Substitutions in a minibinder against a DUF6881 protein

The target is a DUF6881 domain-containing protein from Enterobacterales, or possibly one domain of it: MKYIKVHWDHLFDDEPTELYSEIDDSRYEVRKVEVFSTGELIFSDQSTPKDISTLGELPIPSLNEINKDSQFKAIYIDADEFENVWIKAIKK

The starting design is a 67-residue minibinder: QEQQELEELEAALAGMSPEEFERRAEIMVWAMGLPEEDYERILAGDYSSPAERSVGIRVRRRMLAAQ

Here is the predicted structure of the unmutated complex.
């Protein structure tokens, strides 16, 4: 598994400002946490109903491709950092 | 009117190569949490319903905000 944090620099109030992703060896997203400017956390995993899930349905592009767009800043993170935000999201 | 706004957004993005549009749209669809079907419609330019036009407008607005 790899773990990605993407900062999304925007002024919209209905899109996340941070996205956390757990991706498998084929780069498919298996868990996702979205963080909004209000501090709200929304999570999705493979058990989340498709009509409310925000899991990506395509392989996640490389970080170099994501970083070409100036709105995004993408880095790899370790599993512990992802797990900390995941636990916050599911505990609500 | 939504159709006029969509045409204006498409014109504003017309300088982008098809390959660059596809790449940026794929990333935007992921960030917005949209399904693969919406990505396919965005690439095809198929906006036959008000709901499909609204998604096309939202995605293109966010793509232009990157500029």
């Amino acid at each position: 598994m790899k773990y990605i944090k993407v900062h999304w620099d925007h002024l919209f109030d209905d899109e996340p400002t941070e996205l956390y992703s757990e991706i498998d060896d084929s780069r498919y997203e298996v868990r996702k946490v979205e963080v909004f400017s209000t501090g709200e956390l929304i999570f999705s995993d493979q058990s989340t109903p498709k009509d409310i899930s925000t899991l990506g349905e395509l392989p996640i592009p490389s970080l170099n491709e994501i970083n070409k767009d100036s709105q995004f800043k993408a880095i790899y993170i370790d599993a512990d950092e992802f797990e900390n935000v995941w636990i916050k999201a599911i505990k609500k | 009117q939504e159709q006029q706004e969509l045409e204006e957004l498409e014109a504003a993005l017309a300088g982008m190569s098809p390959e660059e549009f596809e790449r940026r749209a794929e990333i935007m669809v992921w960030a917005m949490g949209l399904p693969e079907e919406d990505y396919e419609r965005i690439l095809a330019g198929d906006y036959s319903s008000p709901a499909e036009r609204s998604v096309g407008i939202r995605v293109r607005r966010r793509m232009l905000a990157a500029q």

The site combines hydrophobic target residues, including Val6, Trp8, Leu19, Ile60, Ile66 and Phe72, with acidic ones such as Asp14, Glu15, Glu65 and Asp69. The binder meets it mainly through helix 2, supported by helices 3 and 4. All structures here are computed, and each outcome comes from comparing predicted interfaces, with nothing measured experimentally.

Each trial alters the working design, meaning the best binder so far, which at first is the starting design. Residues belong to the binder unless assigned to the target.

1. What happens with glutamine in place of Gly33 and tryptophan in place of Arg61? Result: The pair is predicted to destabilize the complex greatly. Gly33, in the loop after helix 2, grazes target Lys32, Ser53 and Thr54, while Arg61 in helix 4 has no lasting contact. The variant cannot be placed reliably on the target. There may be little room for a side chain at position 33, but either substitution could be responsible.

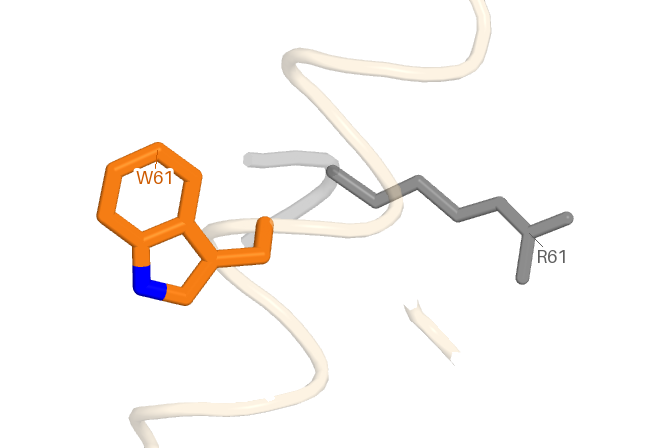
Tryptophan in place of Arg61, overlaid on the earlier pose, with the old side chain gray, the new one orange and no target residue (otherwise blue) near enough to draw. In every panel, a dashed line is a polar contact in that particular model; the discussion ignores those that don't recur across predictions.

2. How does the design fare with lysine in place of Trp30? Result: A large destabilization is predicted. From helix 2, Trp30 rests against target Val6, Leu19, Glu29, Lys32 and Ile60, with a hydrogen bond to that glutamate and a backbone hydrogen bond to that lysine. With Lys30, the pose becomes uncertain. A slender, charged chain probably cannot replace a broad ring among these hydrophobic neighbors.

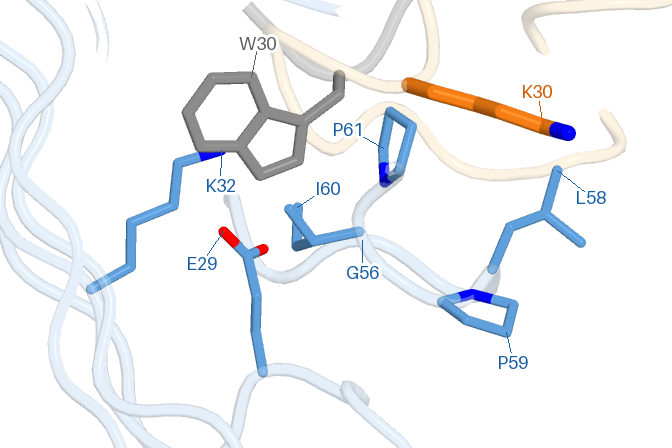
Lysine in place of Trp30, with target residues including Glu29, Lys32 and Ile60.

3. What follows from proline in place of Ile27 and leucine in place of Glu37? Result: Together they are predicted to destabilize the complex. Ile27 in helix 2 lies against target Ile66 and Phe72, and Glu37 in helix 3 sits near the similarly charged target Glu57. No dependable pose emerges for the variant. Proline may distort the helix, outweighing any relief of repulsion, although neither substitution is tested alone.

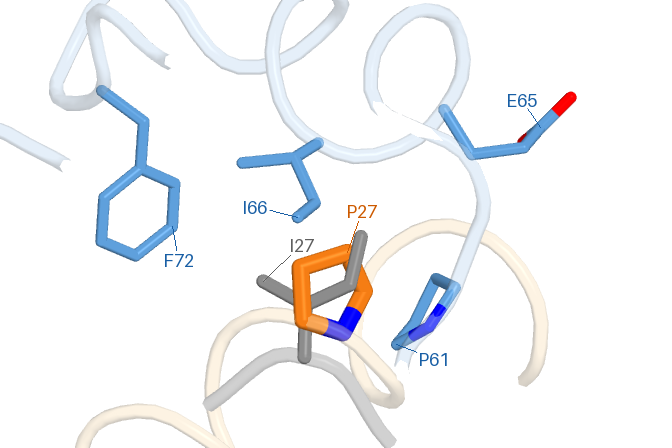
Proline in place of Ile27, with target Pro61, Glu65, Ile66 and Phe72.

4. What does valine in place of Trp30 do? Result: It is predicted to destabilize the complex severely. The ring's extensive contacts give way to an uncertain pose. Valine is hydrophobic, so that property alone seems insufficient: it is much smaller, lacks a side-chain hydrogen bond donor and is less suited to a helix.

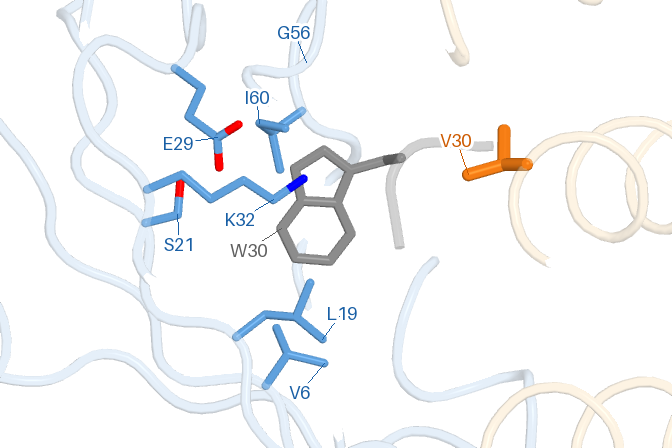
Valine in place of Trp30, overlaid on the earlier pose near target Val6, Leu19, Glu29 and Ile60.

5. What is the effect of isoleucine in place of Gly33 and glycine in place of Arg58? Result: The modelled complex is strongly destabilized. Arg58 in helix 4 forms a salt bridge with target Glu15, which glycine cannot do, and isoleucine adds bulk where the loop skims the target. The variant's contacts are unclear, so crowding, the missing charge and a more flexible helix all remain possible causes.

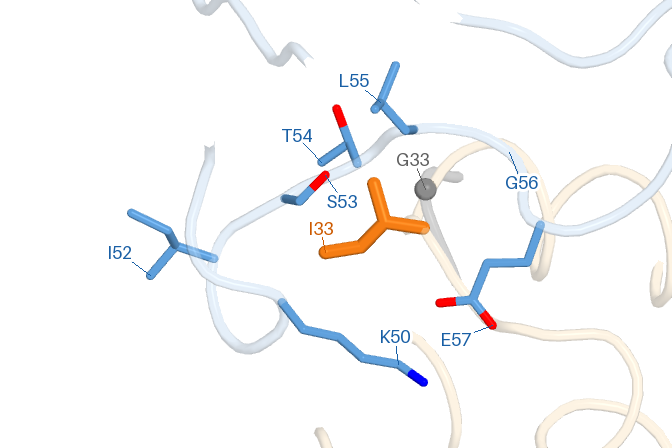
Isoleucine in place of Gly33, overlaid on the earlier pose near target Ser53, Thr54 and Leu55.

6. How does the complex respond to asparagine in place of Trp30 and histidine in place of Ala65? Result: The prediction is a major destabilization. Both Trp30 and Ala65, a loop residue touching target Phe12, belong to the interface, and the variant has no trustworthy pose. Asparagine can form hydrogen bonds but covers little surface. Given trials 2 and 4, losing tryptophan could explain the outcome, leaving histidine's effect unknown.

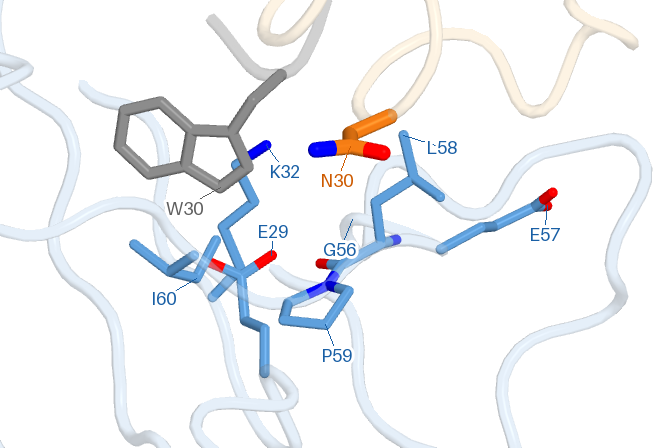
Asparagine in place of Trp30, overlaid on the earlier pose near target Glu29, Lys32 and Ile60.

7. What comes of aspartate in place of Met32 and asparagine in place of Arg62? Result: These substitutions are predicted to destabilize the complex greatly. Met32 in helix 2 and Arg62 in helix 4 both lean on target Trp8. Arg62 also reaches the target's Phe12, forms salt bridges with its Asp14 and Glu15, and makes a backbone hydrogen bond with its Gln71. The variant's placement is uncertain. Putting an acid beside an aromatic ring and removing a positive charge near two acids could both be costly.

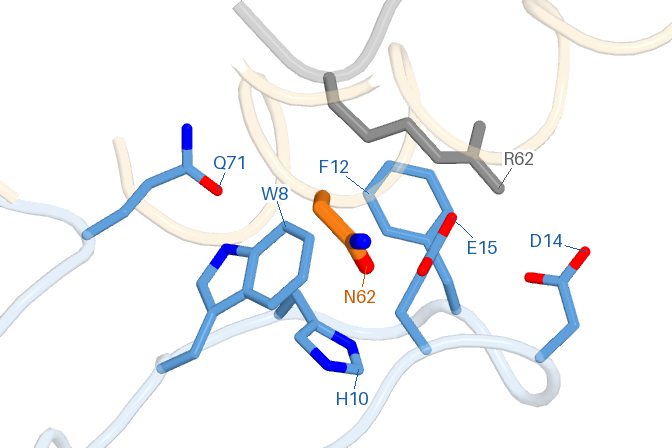
Asparagine in place of Arg62, overlaid on the earlier pose near target Trp8, Phe12, Asp14 and Glu15.

8. What happens with arginine in place of Glu26? Result: Predicted stability is about the same, so the starting design remains the working design. Glu26 in helix 2 touches target Pro61. Arginine keeps that contact, reaches target Leu58 and hydrogen bonds to the backbone of target Pro59. The cost of ordering its long side chain may offset these additions.

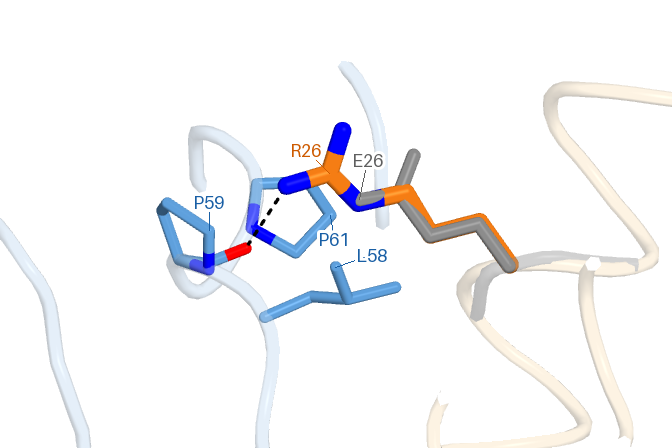
Arginine in place of Glu26, with target Leu58, Pro59 and Pro61.

9. What about glutamine in place of Glu26 and alanine in place of Asp38? Result: The pair is predicted to stabilize the complex, and both enter the working design. Gln26 stays against target Pro61, and its amide can donate the new hydrogen bond to the backbone of target Pro59. Position 38 has no steady contact before or after, though alanine may favor helix 3. Arginine made a similar bond without benefit, so the bond alone may not explain the gain.

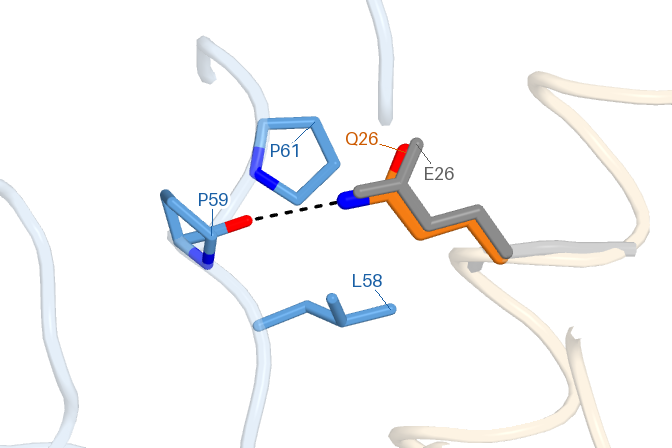
Glutamine in place of Glu26, with target Leu58, Pro59 and Pro61.

10. How does valine in place of Arg24 affect the complex? Result: Destabilization is predicted, and the substitution is dropped. Arg24 in helix 2 forms a salt bridge with target Asp69, which the short, uncharged valine only brushes. Losing that charge pair is the likely cause.

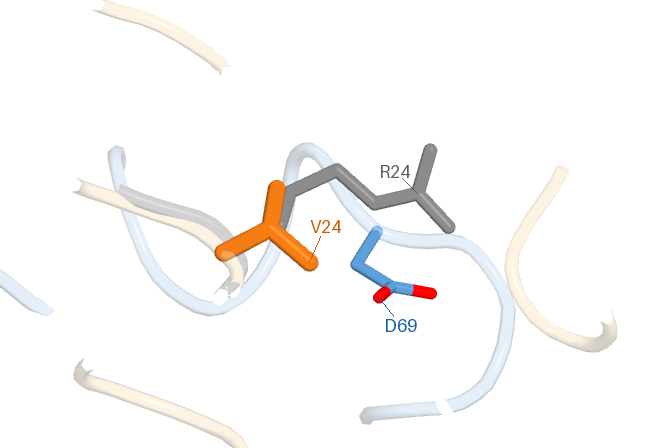
Valine in place of Arg24, with target Asp69.

11. What does serine in place of Gln1 do? Result: It is predicted to stabilize the complex and is carried forward. Neither residue at the binder's N-terminus makes a lasting contact with the target, so the contacts do not explain this gain.

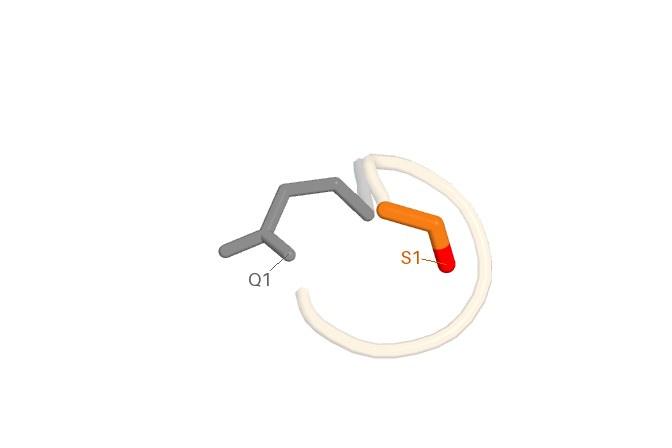
Serine in place of Gln1, with no target residue near enough to draw.

12. What follows from arginine in place of Glu8 and proline in place of Ala66? Result: The modelled complex is stabilized, and both join the working design. Position 8 in helix 1 has no steady target contact with either residue. In the C-terminal loop, proline gives up alanine's contact with target Gln71, while neighboring Gln67 gains packing and a hydrogen bond with target Ser70. Proline may hold the tail in a useful shape, though Arg8 could also contribute.

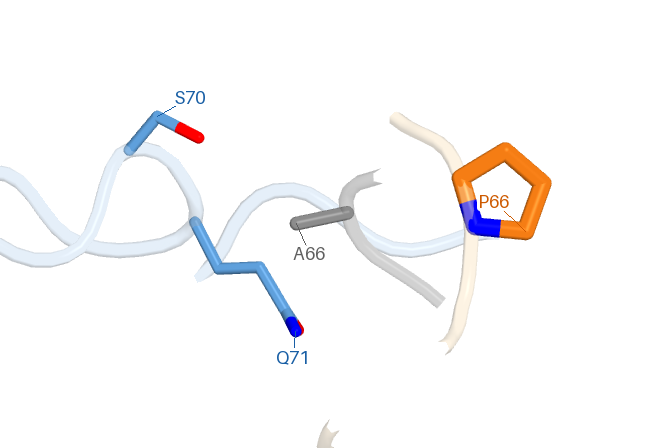
Proline in place of Ala66, with target Ser70 and Gln71.

13. How does the design fare with tyrosine in place of Phe21 and arginine in place of Glu36? Result: This combination is predicted to destabilize the complex and is set aside. Arg36 in helix 3 keeps the backbone hydrogen bond to target Glu57 and the contact with target Leu58, and replaces a close approach of two acids with packing. Position 21 in helix 2 has no steady contact either way, yet elsewhere Ala65 loses touch with target Phe12, suggesting an indirect shift.

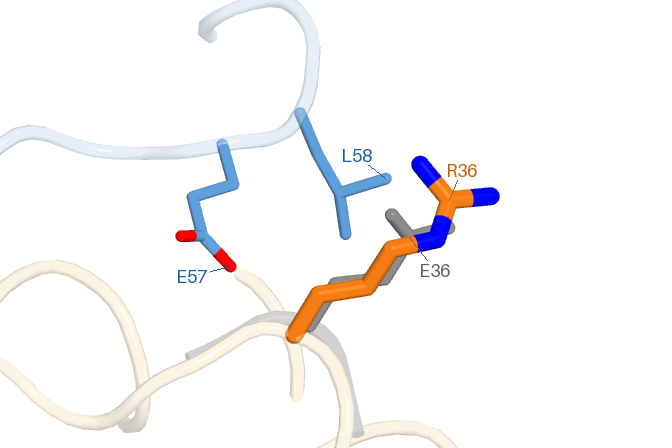
Arginine in place of Glu36 in the Tyr21 variant, with target Glu57 and Leu58.

14. What does arginine in place of Glu36 do alone? Result: Predicted stability is essentially unchanged, and Glu36 stays. Arginine again packs against target Glu57 and Leu58 and retains the backbone hydrogen bond, so the original repulsion seems to cost little. The loss in trial 13 therefore probably involves Tyr21, alone or together with Arg36.

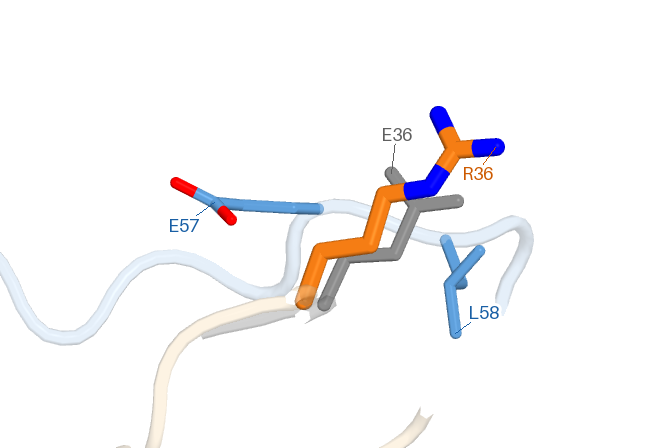
Arginine alone in place of Glu36, with target Glu57 and Leu58.

15. What is the effect of arginine in place of Glu36 and glycine in place of Pro66? Result: They are predicted to destabilize the complex, and neither is kept. Arg36 behaves as before, while Gly66 only skims target Asp69, Ser70 and Gln71. Ala65 leaves target Phe12 and Gln67 leaves target Ser70, although Ile27 gains contact with target Pro61. Since Arg36 alone is neutral, a tail loosened by glycine is the likelier cause.

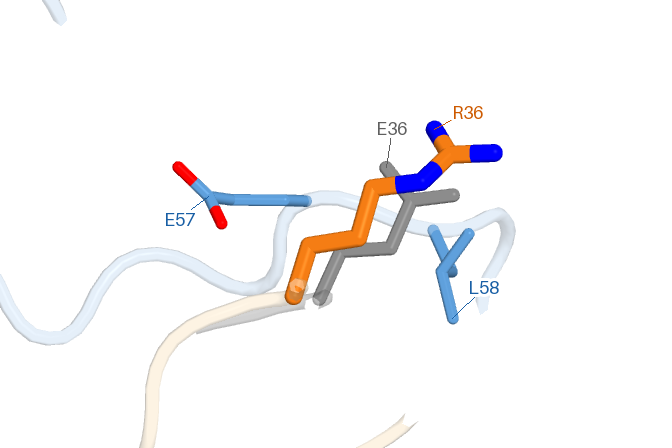
Arginine in place of Glu36 in the Gly66 variant, with target Glu57 and Leu58.

16. What happens with tryptophan in place of Arg23? Result: The prediction is a destabilized complex, so Arg23 stays. Both side chains reach from helix 2 to target Glu65 and Lys68, but only arginine forms a salt bridge with the glutamate. New packing of Arg24 on target Asp69 and Ile27 on target Pro61 apparently fails to compensate.

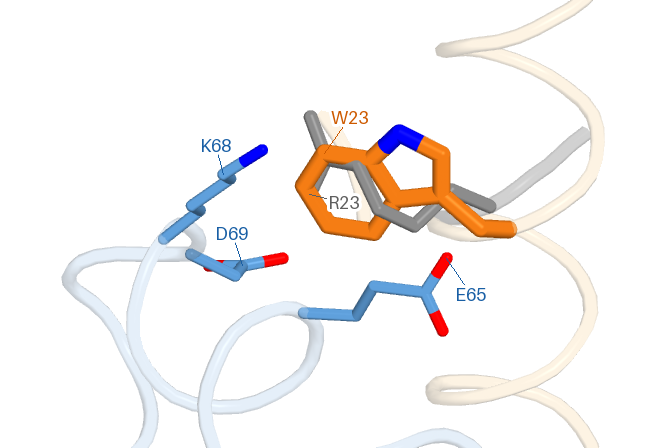
Tryptophan in place of Arg23, with target Glu65, Lys68 and Asp69.

The best design comes from trial 12, carries Ser1, Arg8, Gln26, Ala38 and Pro66, and is predicted to form a far more stable complex than the starting design, with a confidently modelled interface: SEQQELERLEAALAGMSPEEFERRAQIMVWAMGLPEEAYERILAGDYSSPAERSVGIRVRRRMLAPQ

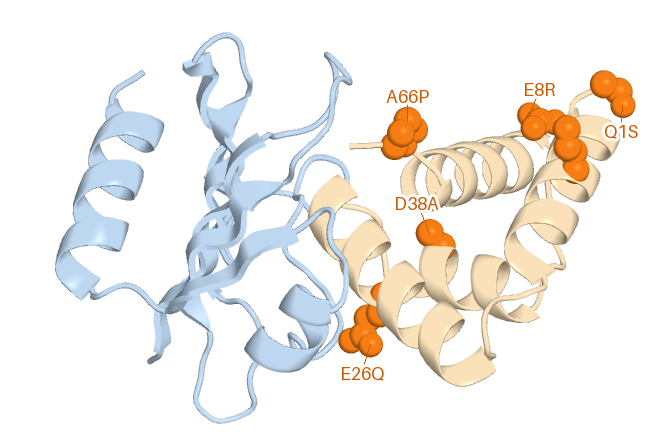
The final complex, with the target pale blue, the binder pale orange and side chains that differ from the start as orange spheres.

Against this target, the predictions favor a helix that presents a large aromatic anchor, Trp30, to the surface around target Val6, Leu19 and Ile60 while hydrogen bonding to target Glu29. Hydrophobic Ile27, Met28, Ala31 and Met32 together cover target Trp8, Ile66 and Phe72, and Tyr39 meets target Leu58. Around this core, arginines at binder positions 23, 24, 58 and 62 pair with the target's acids, though only the first two are tested singly. Paired substitutions also support a neutral hydrogen bond donor at position 26 and a restraining proline at 66.

The predictions argue against smaller or charged replacements for Trp30 and against giving up the salt bridges. Less certainly, they disfavor bulk at position 33, proline at 27, an acid at 32, tyrosine at 21 and glycine at 66. Added positive charge is no general remedy, since arginine at position 26 or 36 makes new contacts with no clear predicted gain.